# Refining a minibinder against RsfS

Our target was the bacterial ribosomal silencing factor RsfS.

Target sequence: MTQPILKKELQTDLVRLLADHKAKNITVLNVSQLTDITDHLIICTGNSNRHVKTLAQYLITAAKAKNMTIYGLEGEKEGEWILIDLVDVVVHIMLPQEREFYNLEKLWGTVNKT

Starting binder sequence: MSKFRKLFEKALKDGLVKQLIPFVPVLLRRYFKKHGLPYDPDYTEKFYESALEAIDKGDVEEIRKLFYFIIDRVFN

In silico complex, binder last:
Amino acid sequence: MTQPILKKELQTDLVRLLADHKAKNITVLNVSQLTDITDHLIICTGNSNRHVKTLAQYLITAAKAKNMTIYGLEGEKEGEWILIDLVDVVVHIMLPQEREFYNLEKLWGTVNKT
Amino acid sequence: MSKFRKLFEKALKDGLVKQLIPFVPVLLRRYFKKHGLPYDPDYTEKFYESALEAIDKGDVEEIRKLFYFIIDRVFN
């Protein structure tokens, strides 16, 4: 049987899953020094509303298979920007326009550069 | 004092509050779950509209009011 999943292994598995399903521009940010709410952000881009929804469904299915808690799911009906709150990791799957408009890396990435 | 409150003040000073907006649904959903309340996505949508409008106008007082309303509820 598989070993218990460590926090670090979880985000690596999620990144691999997203990459395997053709997500673009996958960025992982350690935000634990910036906020008390979560430890990591995963930000990626889907090329269409359907692709964004499909990526989210793959993540949800994988999380359920691992008996992980899913605290929240936003935006799955529209597929423009889907947020999945996995407690210690928050995943944002965005169309390119949404990714550029919010530019999450500008604020949330400052800790990783210093 | 919460790390998020400190982050908000830094973002406000640096003009990066828009980059915090996508995190607000996380705060709100966790708040409603903590208190056993049904989550209302219209609340998040109204927050987005108000915050983006205040940011576009440069209305620092309104931005602070909107975010501190959530911060005080989530971390108290």

Every structure here was predicted, and every verdict on binding came from scoring those modelled interfaces, not from measurement.

## 1. K33E

We began with K33E in the binder's second helix, where the lysine rested against the target's Y71. In silico, this variant matched the starting design, which remained our template, the best design so far. The glutamate only grazed Y71, suggesting that this contact contributed little.

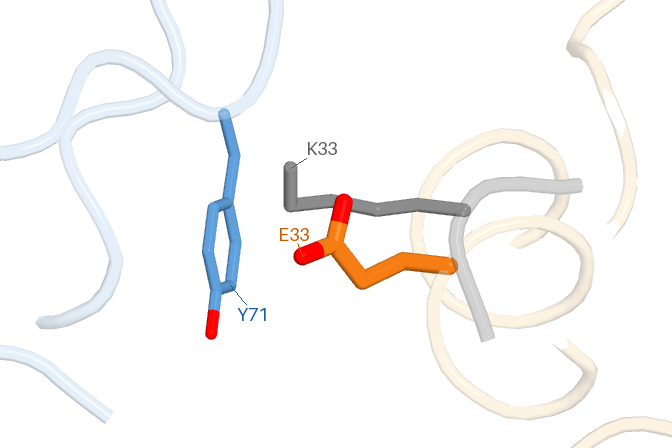
K33E beside target Y71, with the old side chain gray, the new one orange and target residues blue. Here and below, any dashes link polar atoms that lie close in one sampled model; the text follows the consensus of the predictions, so the two can differ.

## 2. S2D and K18E

Next came S2D and K18E. Binder S2 just brushed target D36, while K18 lay against target F101 and Y102 and hydrogen-bonded to the F101 backbone.

The pair underperformed in silico, and no reliable binding pose emerged. Glutamate cannot donate lysine's hydrogen bond, and D2 might have repelled D36, so either substitution could have been responsible.

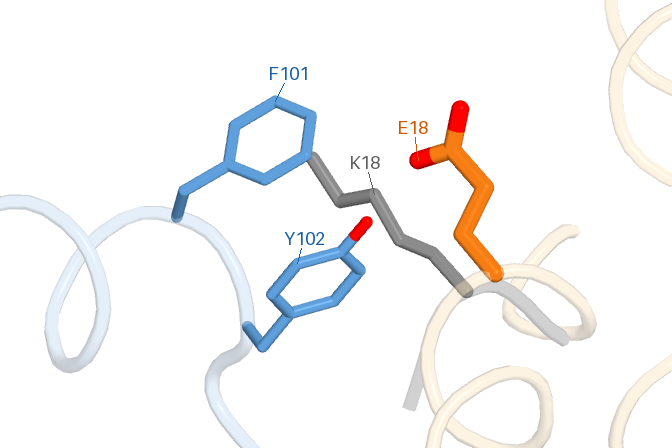
K18E with target F101 and Y102.

## 3. Y48F

Y48F removed the hydroxyl from a third-helix tyrosine that leaned on target W81. The variant outperformed the template in silico and took its place. Phenylalanine kept the W81 contact, so perhaps this aromatic patch simply preferred a less polar ring.

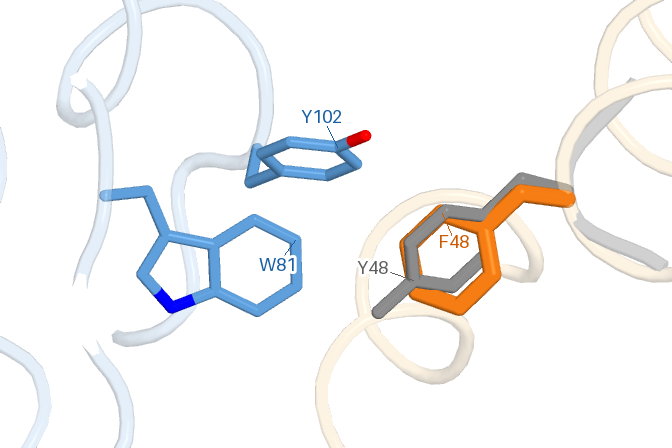
Y48F with target W81 and Y102.

## 4. D42E

D42E lengthened a third-helix acid that had no consistent contact with RsfS. Computed performance held level, and we kept the template. The glutamate found no partner either, and although binder P25 lost touch with target L83, that apparently mattered little.

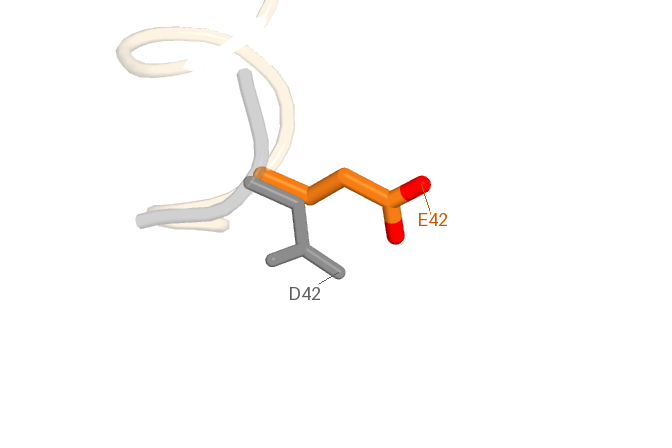
D42E, with no target residue near enough to draw.

## 5. L20D

Now consider L20D, at a second-helix leucine nestled against target L107 and W108. This variant underperformed badly in silico, and the binder could no longer be placed with confidence. The likely reason was the cost of stripping water from a charge to press it against hydrophobic side chains.

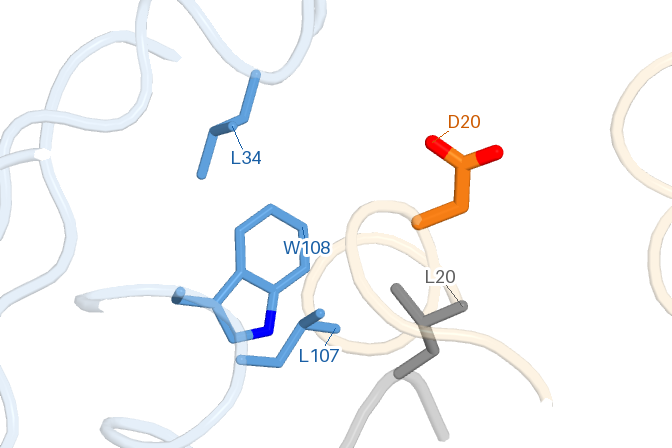
L20D overlaid on the template's pose, with target L34, L107 and W108.

## 6. I21E and P22V

Just along that helix came I21E and P22V. The isoleucine touched target Y102, and the proline sat among target W81, Y102 and L104.

Together they underperformed by a wide margin in silico, leaving the pose uncertain. A charge may have suited this nonpolar patch poorly, or losing proline may have reshaped the helix. We could not separate the two.

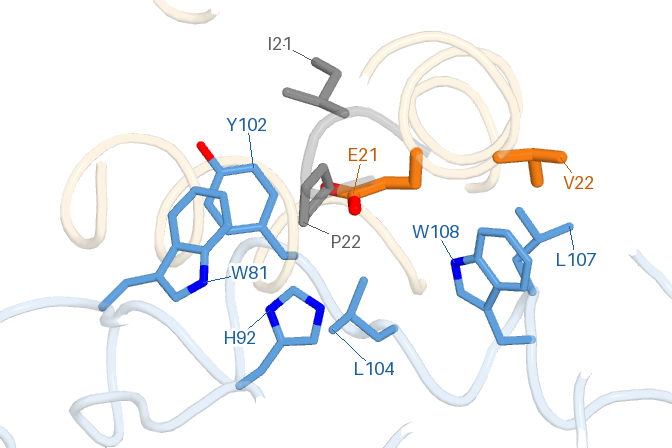
I21E and P22V overlaid on the template's pose, with target W81, H92, Y102, L104, L107 and W108.

## 7. F23A and Y43F

The following variant combined F23A and Y43F. In the second helix, F23 reached target I37, T38, L41 and W108, whereas Y43 in the third had no regular target partner.

In silico it outperformed the template, and both substitutions were carried forward. A23 retained only W108, F43 stayed off the interface, and binder V26 gained contact with target I37. The smaller residue may have let the helix settle, though F43 could equally have helped the binder's fold.

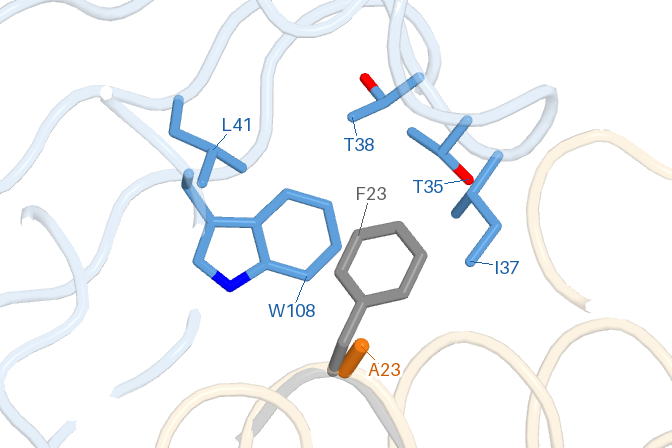
F23A with target T35, I37, T38, L41 and W108.

## 8. V26N and R30Q

V26N and R30Q both fell in the second helix. V26 touched target I37, L83 and V90. R30 lay against target I37 and Y71, hydrogen-bonded to the I37 and V87 backbones, and formed a salt bridge with D85.

The result was severe underperformance in silico, without a trustworthy pose. Asparagine probably suited the greasy patch poorly, and glutamine lacks arginine's charge and reach. Either might have sufficed.

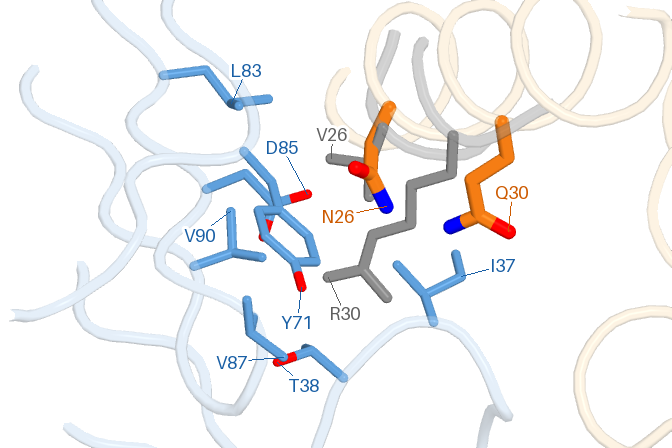
V26N and R30Q with target I37, T38, Y71, L83, D85, V87 and V90.

## 9. K3L and L52Y

We turned to K3L and L52Y. First-helix K3 ran along target L34, T35 and D36, hydrogen-bonding to the S32 backbone and, through its own backbone, to D36. Third-helix L52 touched target F101.

This combination greatly underperformed the template in silico. L3 stayed against the loop but lost both hydrogen bonds. Y52 traded F101 for a hydrogen bond to target Y102, which binder K18 and I21 no longer touched. Lost anchoring, crowding by the tyrosine, or both could explain it.

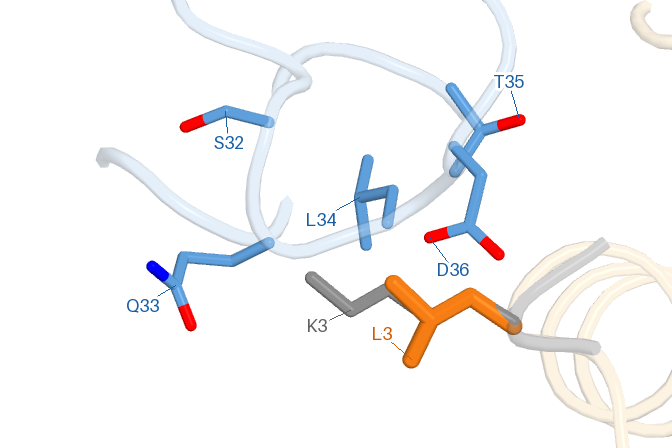
K3L with target S32, Q33, L34, T35 and D36.

## 10. L7Y and R29L

Then came L7Y and R29L. First-helix L7 fitted against target L34, L107 and W108, while second-helix R29 touched target G72 and paired with E74.

In silico, the variant underperformed heavily. Y7 kept those neighbours and added a hydrogen bond to the L107 backbone, while L29 kept only G72. Binder F4 and F75 gained contacts, but A11 lost target L107, and K18 lost its F101 hydrogen bond and Y102 contact. The larger ring may have shifted the binder, though R29L confounded that reading.

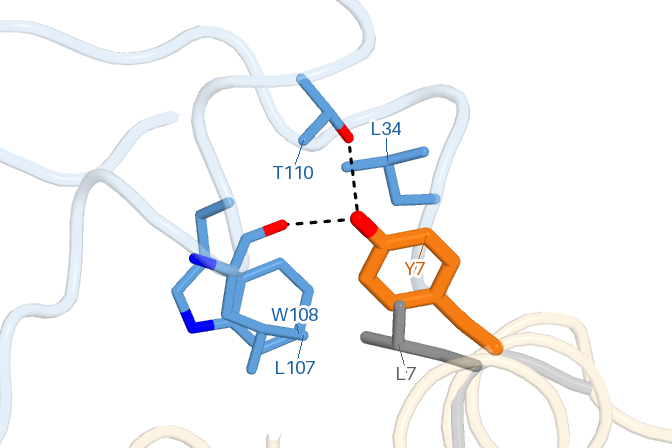
L7Y with target L34, L107, W108 and T110.

## 11. Q19L and R29M

Q19L was paired with R29M. Second-helix Q19 touched target N103 and L107, and its backbone hydrogen-bonded to W108. R29 still met G72 and E74.

Here we saw marked underperformance in silico. L19 touched K106 and L107 but lacked the hydrogen bond, and M29 spread over G72, L73, E74, L83 and D85 without a salt bridge. Binder L7, A11 and L16 each lost a contact. Added hydrophobic contact apparently did not compensate for the disturbed fit, whichever substitution caused it.

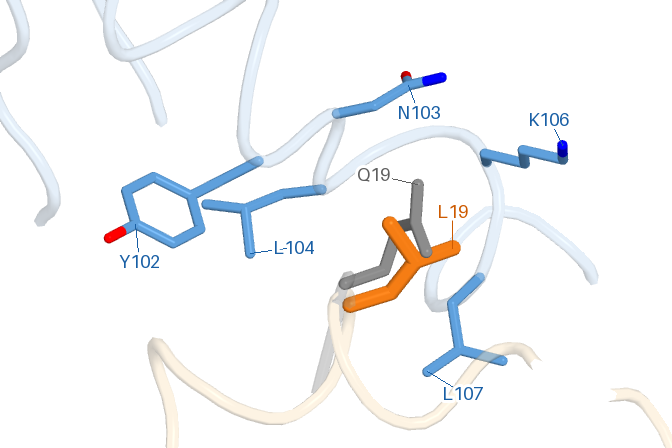
Q19L with target Y102, N103, L104, K106 and L107.

## 12. R29L and R30Q

R29L and R30Q together replaced the arginines that formed salt bridges with target E74 and D85. The variant drastically underperformed in silico, and its placement became unreliable. Both acids were presumably left without partners. Both variants containing R30Q had now lost their pose, which cast suspicion on it, although it was never tested alone.

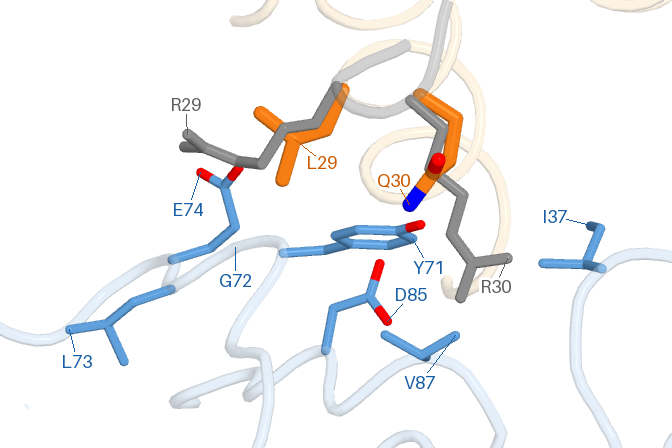
R29L and R30Q overlaid on the template's pose, with target I37, Y71, G72, L73, E74, D85 and V87.

## 13. K3R

K3R revisited the lysine lying along the target's S32 to D36 loop. The two designs were roughly tied in silico, so the template stood. Arginine preserved both hydrogen bonds and gained a salt bridge with D36, but lost L34. Either long, basic side chain seemed to serve.

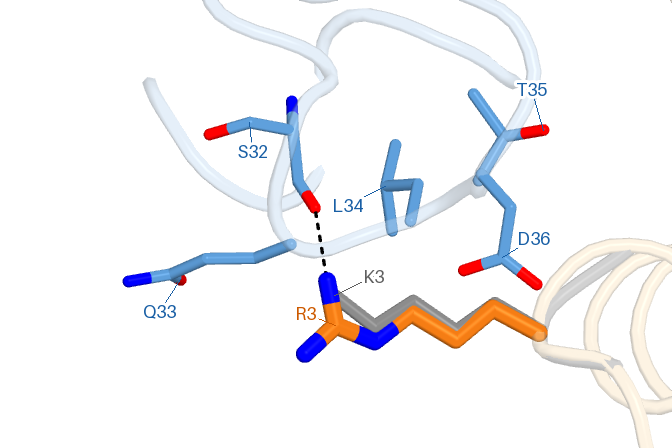
K3R with target S32, Q33, L34, T35 and D36.

## 14. L20K

L20K put a positive charge in place of the leucine against target L107 and W108. It underperformed sharply in silico, with no dependable pose. Since aspartate had done likewise, this site probably needed a hydrophobic residue and tolerated neither sign of charge.

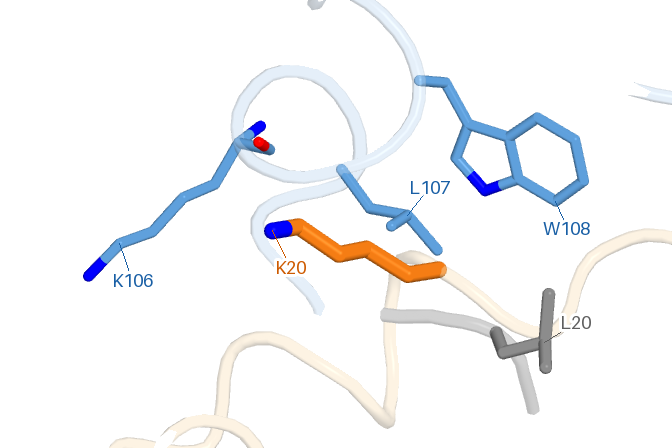
L20K overlaid on the template's pose, with target K106, L107 and W108.

## 15. P41K

P41K changed a proline at the start of the third helix that made no lasting target contact. The variant outperformed in silico and became the template.

K41 formed a salt bridge with target E74. Binder R29 also gained target Y71 and F48 gained Y102, while K18 let go of Y102. The new charge pair plausibly helped, extending the interface along an acidic edge.

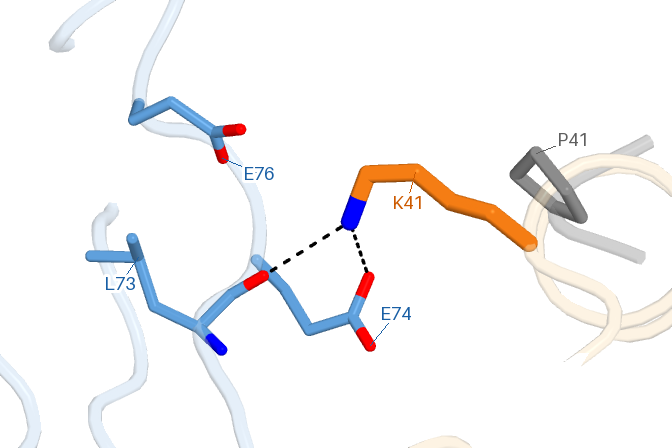
P41K with target L73, E74 and E76.

## 16. R29A and E49K

R29A came with E49K. By now R29 touched target Y71 and G72, hydrogen-bonded to the Y71 backbone and shared E74 with binder K41. Third-helix E49 had no stable target partner.

This pair outperformed the template in silico, and we kept both. A29 touched only Y71, and K49 remained off the interface. Binder Y39 gained target G72, and K41 added a salt bridge to E76. Unlike in the earlier position 29 variants, K41 was present to pair with E74, perhaps making the arginine dispensable. Alanine's small size or K49's charge might also have contributed.

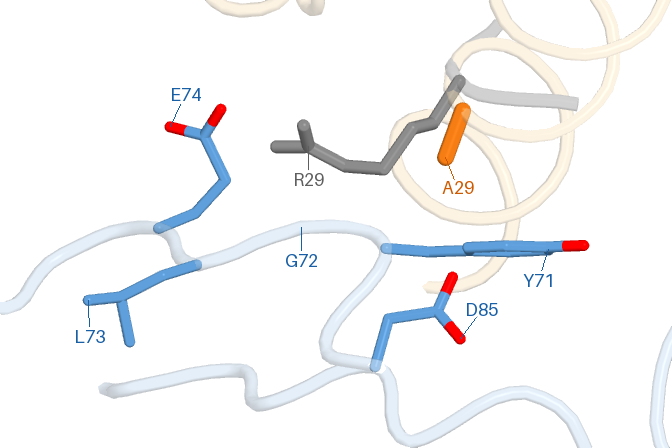
R29A with target Y71, G72, L73, E74 and D85.

## What the predictions favored

That last variant was the best overall. Carrying F23A, R29A, P41K, Y43F, Y48F and E49K, it far outperformed the starting design in silico, with a confidently modelled interface.

Final binder sequence: MSKFRKLFEKALKDGLVKQLIPAVPVLLARYFKKHGLPYDKDFTEKFFKSALEAIDKGDVEEIRKLFYFIIDRVFN

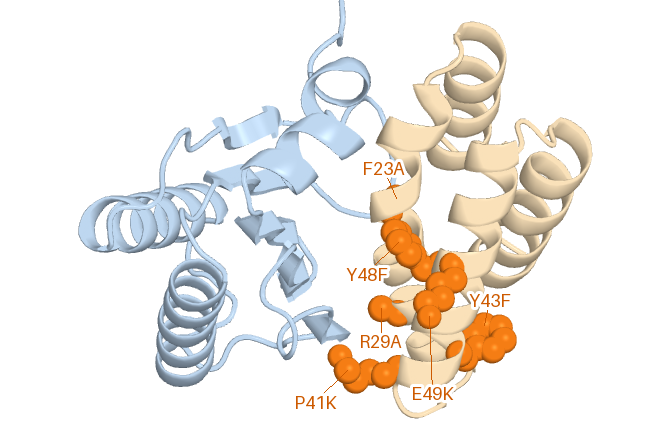
The final complex, with RsfS pale blue, the binder pale orange and side chains that differ from the start as orange spheres.

So what did RsfS want? The predictions favored a hydrophobic centre, with binder L7 and especially L20 against target L107 and W108. I21, P22, F48 and L52 covered the aromatic patch of W81, F101 and Y102, and V26 met I37, L83 and V90. Alanine was enough at binder positions 23 and 29 in the designs that carried it.

Around that centre, the models favored basic side chains: lysine or arginine at position 3 along the D36 loop, R30 at target D85, and K41 at target E74 and E76. They argued most clearly against charge at position 20. More tentatively, since these substitutions came in pairs, they discouraged acids at 18 and 21, replacing P22, a polar residue at 26, tyrosine at 7 or 52, and hydrophobic replacements at 3 and 19, as well as leucine or methionine at 29 and glutamine at 30.